A tryptophan on a loop of the CDI immunity protein domain-containing protein from Paenibacillus marked one side of the binding site, which continued across aromatic strand residues into loops rich in aspartate and glutamate. A helical minibinder of 67 residues was varied against this surface, each trial building on the current lead. All structures and effects came from computation, and none from experiment.

Target sequence: MFENINFYPGLVKYNEYKIDSSTILHGDNDDLQEDMFFVRYPNNYALDVGWYLGTQSFLIFIVRNLNWDEPVLRKECFTYSELEANVIQLSDWLKQLNKDFL

Starting binder: RLRRAWSGATDPQRAPFKRALVLALDNGTFEEQMARLARDYGFTDEIRAYFQSRYDSLRARRRRRAQ

Predicted complex (target, then binder):
């Protein structure tokens, strides 16, 4: 996912599911999982993207110190295009937060 | 499927499993993480099997990409 986005200085920890705007967003699709894409940043922020059966949507989490109990941000997206647009904006913001590590 | 049983979990119920998955993938400590979660939160064997399948899937996909 997001092959056209540069996440540096974030490190992509996993990106093992291949989906795009043509992917059928249905709970029976094994390529739609809660643990689809994860990036860790030097300032201990992380970007977490997955698909959730309970909401039938993508959720974006930004967390600090791996603390999903108190996320910095929780954003719901219903289409891949909406998801990609939000990830672009959030990756730019995360890059700015990490400018001392560039 | 066990995924449907997990679909009703709240963000606080998911949080410790998300952290555990990241640590397991980083350090190869999946069994240690699951034992801690079972001790601290209590869960069914069905839920444990679901997270095992999620972890195994990510590892298998990562291994295929590395080849």
């Amino acid at each position: 996912m997001f092959e056209n986005i540069n996440f540096y200085p974030g490190l992509v920890k996993y990106n093992e599911y291949k989906i795009d705007s043509s992917t059928i967003l249905h709970g029976d699709n094994d390529d739609l999982q809660e643990d689809m894409f994860f990036v860790r940043y030097p300032n201990n922020y992380a970007l977490d993207v997955g698909w959730y059966l309970g909401t039938q949507s993508f959720l974006i989490f930004i967390v600090r110190n791996l603390n999903w109990d108190e996320p910095v941000l929780r954003k719901e997206c219903f289409t891949y295009s909406e998801l990609e647009a939000n990830v672009i904006q959030l990756s730019d913001w995360l890059k700015q937060l990490n400018k001392d590590f560039l | 499927r066990l995924r449907r049983a997990w679909s009703g979990a709240t963000d606080p119920q998911r949080a410790p499993f998300k952290r555990a998955l990241v640590l397991a993938l980083d350090n190869g400590t999946f069994e240690e993480q699951m034992a801690r979660l079972a001790r601290d939160y209590g869960f069914t064997d069905e839920i444990r099997a679901y997270f095992q399948s999620r972890y195994d899937s990510l590892r298998a996909r990562r291994r295929r990409r590395a080849q």

In the starting model, binder helix 2 lay across the site, with Ala15, Lys18 and Arg19 against the target's Trp68. Helices 1 and 4 met the acidic loops.

In trial 1, the Arg54Tyr variant was a weaker predicted binder than the starting design. On helix 4, Arg54 had formed a salt bridge with the target's Asp35 and hydrogen bonds with its Tyr17 and Gln33. The variant could not be placed reliably, but losing a positive charge beside Asp35 was a plausible cause.

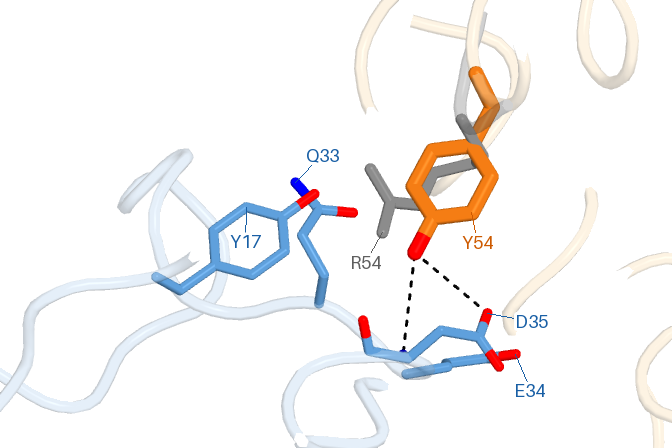
Arg54Tyr, with the old side chain in gray, the new one in orange, and target Tyr17, Gln33, Glu34 and Asp35 in blue. Each close-up shows one of several predicted models, with close polar atoms joined by dashes; the text follows the consensus of the predictions, so the two can differ.

The predicted outcome of trial 2, Trp6Tyr with Leu21Arg and Leu58Arg, was a loss of binding. Trp6 had donated a hydrogen bond to target Glu34, while Leu21 had rested on target Asp35 and Leu58 on target Tyr14, Glu16 and Tyr17. Long, charged side chains may have fitted the leucine sites poorly, though the new binding geometry was uncertain.

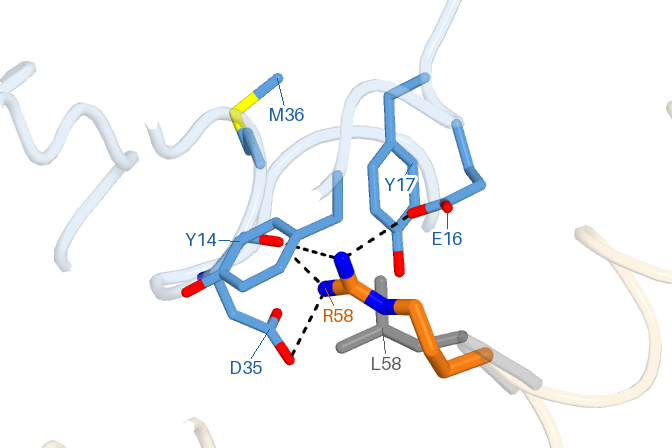
Leu58Arg near target Tyr14, Glu16, Tyr17 and Asp35.

For Trp6Leu in trial 3, tighter binding was computed, and this variant became the current lead. The helix 1 leucine gave up the hydrogen bond to target Glu34 and made no lasting contact. Elsewhere, binder Lys18 exchanged its hydrogen bond to target Tyr52 for links to Tyr14 and Asp35, and binder Leu23 reached target Leu66. The smaller side chain may have helped indirectly, by letting helix 2 settle differently.

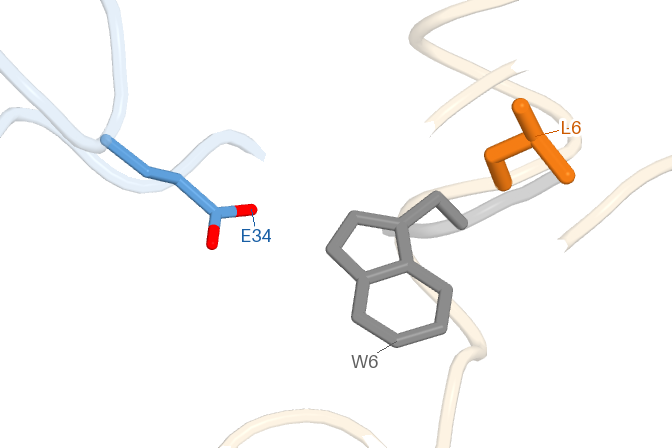
Trp6Leu beside target Glu34.

For Ala15Arg, Ser57Phe and Arg62Met in trial 4, the prediction was lower affinity. Arg15 hydrogen-bonded to the backbone of target Trp68 but lost the alanine's contact with Asp69. Phe57 replaced a hydrogen bond to target Tyr17 with packing, and Met62 lay against target Tyr14 instead of Glu16. No single substitution could be blamed.

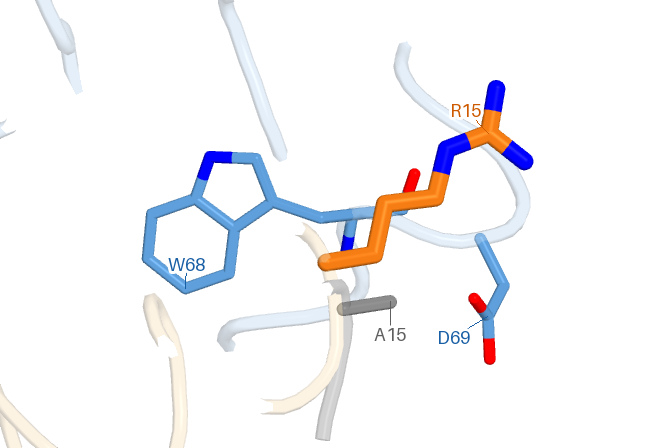
Ala15Arg beside target Trp68 and Asp69.

In trial 5, Arg14Gly, Leu23Phe and Arg65Thr made predicted binding far worse, and no dependable arrangement emerged. Arg14 and Arg65 had paired with target Glu34 and Glu16, respectively, and Leu23 had touched target Leu66. Removing the charges probably mattered, and glycine may also have loosened helix 2.

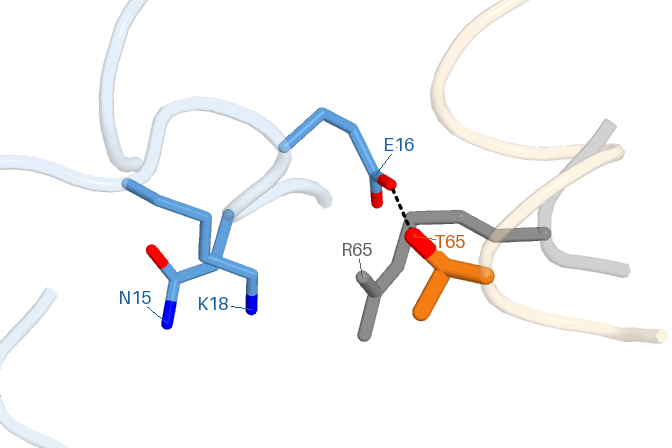
Arg65Thr near target Asn15, Glu16 and Lys18.

Set against the current lead, the Arg61Gln variant of trial 6 was a weaker predicted binder. From helix 4, Arg61 had lain along target Glu16 and Tyr17 and formed a salt bridge with Asp31. The shorter, neutral glutamine offered only a hydrogen bond to the backbone of target Asn15, apparently too little compensation in this background.

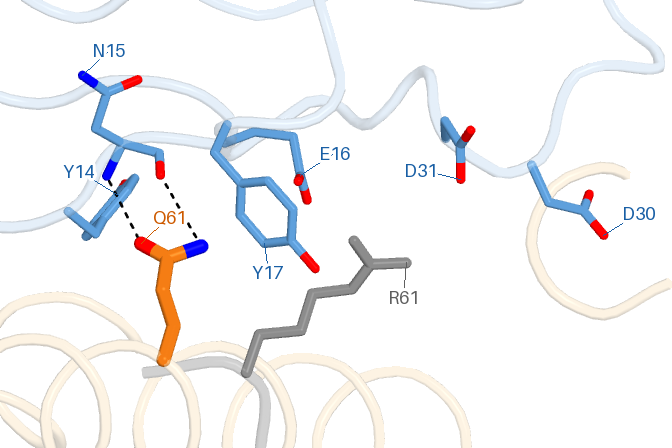
Arg61Gln among target Asn15, Glu16, Tyr17 and Asp31.

The modelled outcome of Arg4Gly, Asp26Glu and Arg62Gln in trial 7 was a gain in binding, and all three were carried forward. In the preceding lead, Asp26 had paired only with target Lys13, whereas Glu26, a methylene longer, reached Arg40 as well. Gly4 lost the contact with target Leu53, and Gln62 stayed against target Glu16. Better reach into the basic patch was a reasonable explanation, although Asp26Glu was not tested alone.

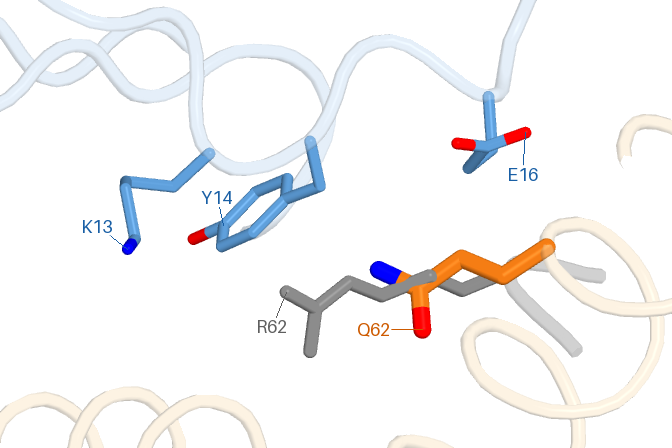
Arg62Gln near target Lys13, Tyr14 and Glu16.

For Leu6Phe, Glu26Asp and Leu58Pro, trial 8 gave much weaker computed binding, without a trustworthy model of the complex. Leu6 had only grazed target Glu34, Glu26 had bridged target Lys13 and Arg40, and Leu58 had nestled against target Tyr14, Glu16 and Asp35. Proline probably disrupted helix 4, and the shorter acid and bulkier ring may have added to the cost.

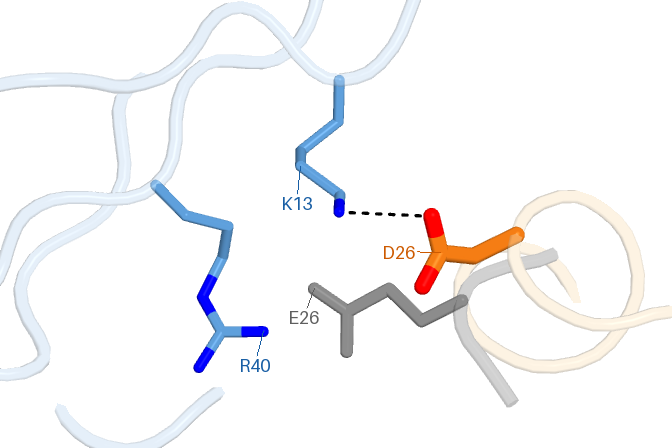
Glu26Asp beside target Lys13 and Arg40.

Trial 9 combined Pro12Arg, Pro16Ala and Arg61Gln, and a large predicted gain of affinity made this variant the current lead. Neither proline had held a persistent contact, nor did Ala16, and Arg12 merely brushed target Asp69. Gln61 gave up the salt bridge to target Asp31 and settled against Tyr14 and Asn15. Because Arg61Gln alone had been unfavorable, the benefit plausibly came from relieving helix 2 of prolines, which cannot donate backbone hydrogen bonds. Neither proline substitution was isolated, however, and the contacts did not explain the gain.

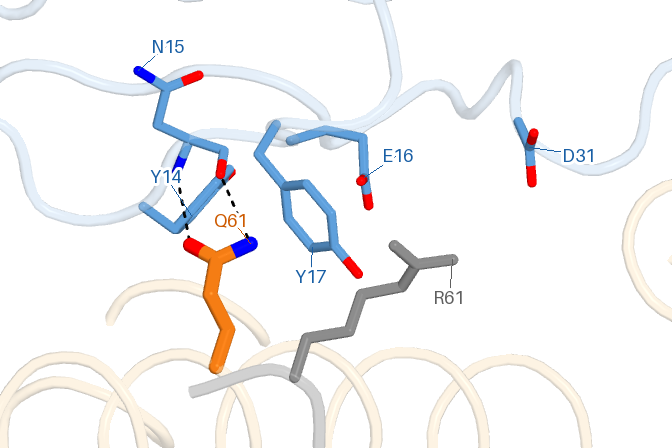
Arg61Gln with target Tyr14, Asn15, Glu16 and Asp31.

In trial 10, Arg54Asn made the design bind far worse in the prediction. Asparagine still hydrogen-bonded to target Asp35, but the arginine's salt bridge and its packing against target Gln33 and Asp35 were gone. Together with the tyrosine result, this suggested that the acidic loop favored a long cation over a neutral hydrogen-bond donor.

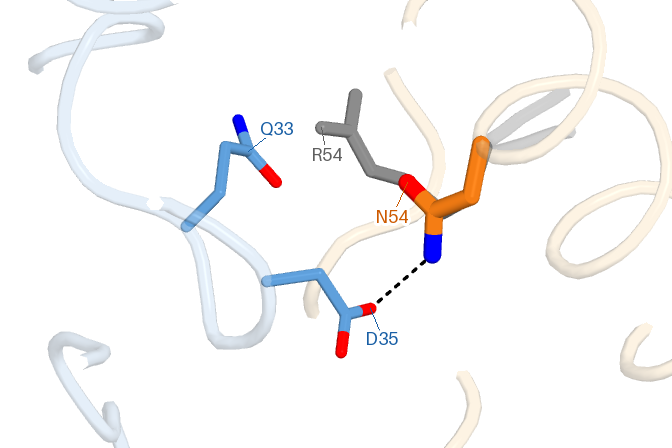
Arg54Asn beside target Gln33 and Asp35.

The trial 11 variant, bearing Arg3Asp, Gly4Trp and Arg54Thr, was a much weaker predicted binder than the current lead. Arg3 had bonded to the backbone of target Gly27, Asn29 and Leu32 and paired with Asp30. Aspartate lost these links and brought negative charge toward an acidic loop. Trp4 found no stable partner, and Thr54 touched target Asp35 without a salt bridge, so poorer charge complementarity was the likely cause.

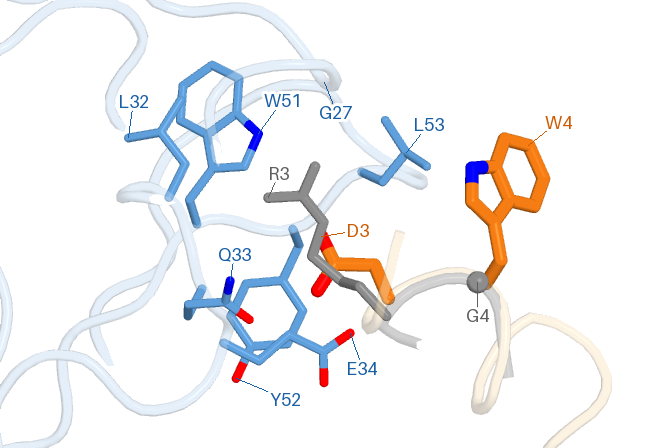
Arg3Asp and Gly4Trp near target Gly27, Leu32 and Leu53.

The computed outcome of Arg1Glu, Arg14Gly and Leu25Lys in trial 12 was a large loss of binding. Glu1 abandoned the N-terminal salt bridges to target Asp28 and Asp30, Gly14 lost the one to target Glu34, and the binder shifted on the surface. Lys25 kept the leucine's contact with target Tyr14 and paired with Asp35, which evidently did not make up the difference.

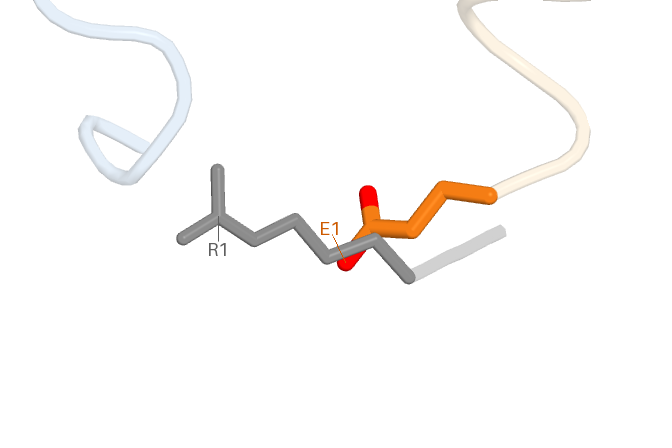
Arg1Glu, with the old binder superimposed on the new pose and no target residue near enough to draw.

For Arg12Ser, Ser57Arg and Gln61Asp in trial 13, weaker binding was computed. Ser12, like the arginine, only skimmed target Asp69. Where serine had lacked a regular partner, Arg57 gained a salt bridge to target Glu16 and a hydrogen bond to Tyr17. Asp61 kept the bond to the backbone of target Asn15 but left Tyr14 to lie against Glu16, and repulsion between the two acids may have outweighed the new contacts.

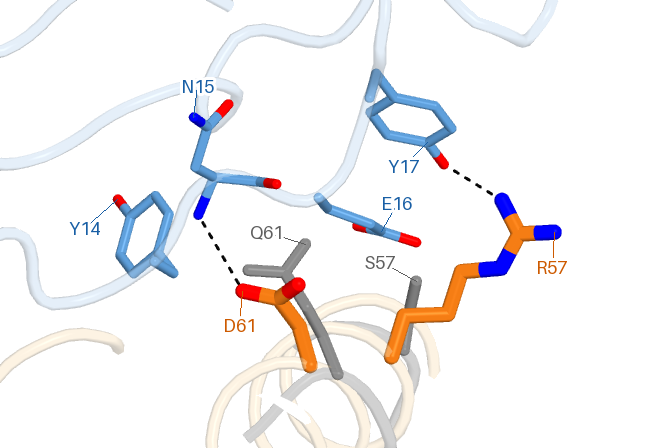
Gln61Asp and Ser57Arg beside target Tyr14, Asn15, Glu16 and Tyr17.

Trial 14 introduced Arg12His, Ala15Thr and Gln61Pro, and the prediction was a large loss of affinity. His12 remained at the fringe of the site, while Thr15 kept the alanine's contacts with target Trp68 and Asp69 and added a hydrogen bond to the latter. Pro61 lost the glutamine's hold on target Tyr14 and Asn15 and probably distorted helix 4, making it the likeliest cause.

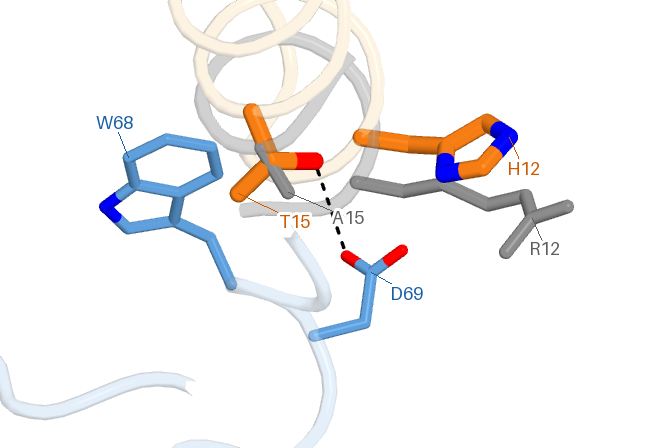
Ala15Thr and Arg12His near target Trp68 and Asp69.

In trial 15, Arg14Lys, Phe17Ile and Leu21Phe, all on helix 2, made modelled binding far worse. Lys14 retained the positive charge but not the salt bridge to target Glu34, which suggested that arginine's reach and forked tip mattered. Ile17 lost a faint contact with target Asp35. Phe21 touched target Tyr14 as well as Asp35, though its ring may have crowded the interface.

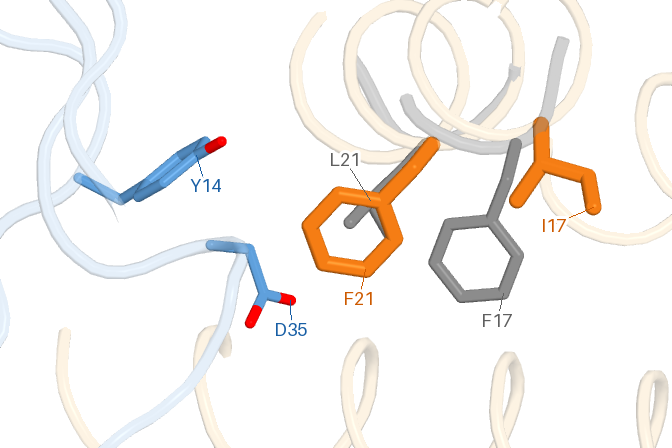
Leu21Phe and Phe17Ile near target Tyr14 and Asp35.

The Arg19Phe, Arg54Asn and Gln62Ser variant of trial 16, set against the current lead, was a much weaker predicted binder. Phe19 stayed against target Leu66 but lost the arginine's contact with Trp68, and Ser62 gave up a marginal approach to target Lys13. Asn54 again replaced the salt bridge to target Asp35 with a hydrogen bond. Having been very costly alone, it could account for much of the loss.

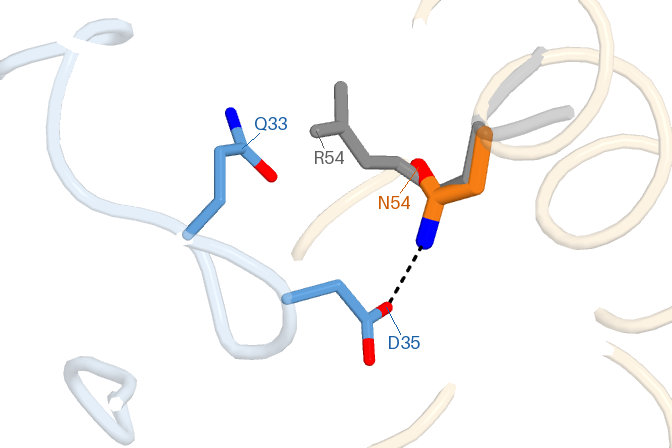
Arg54Asn with target Gln33 and Asp35.

The best design overall was that of trial 9, which carried Arg4Gly, Trp6Leu, Pro12Arg, Pro16Ala, Asp26Glu, Arg61Gln and Arg62Gln. It was predicted to bind far better than the starting design, and its interface was modelled with confidence.

Final binder: RLRGALSGATDRQRAAFKRALVLALENGTFEEQMARLARDYGFTDEIRAYFQSRYDSLRAQQRRRAQ

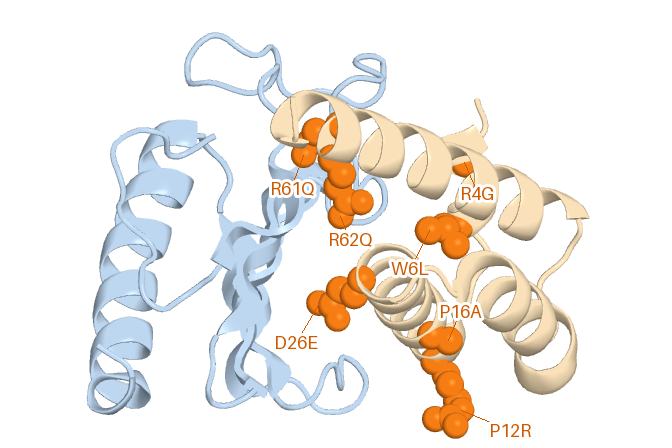
The final complex, with the target in pale blue, the binder in pale orange, and side chains that differ from the start as orange spheres.

The predictions favored a binder that met the target's acidic loops with arginines, most clearly at position 54, against Asp35, and also at 14, against Glu34, and at 1 and 3, around Asp28 and Asp30. In the center, the favored design paired Lys18 with target Asp48 and Tyr52 and set a small Ala15 and a long Arg19 against target Trp68. Aliphatic side chains at 21, 22, 23, 25 and 58 covered target Tyr14, Asp35, Phe38 and Leu66, while glutamate at 26 reached target Arg40. Leucine was preferred to tryptophan at position 6. The predictions disfavored neutral residues at 54 and, on the less direct evidence of combined substitutions, acids at 1, 3 or 61 and prolines within helices 2 and 4.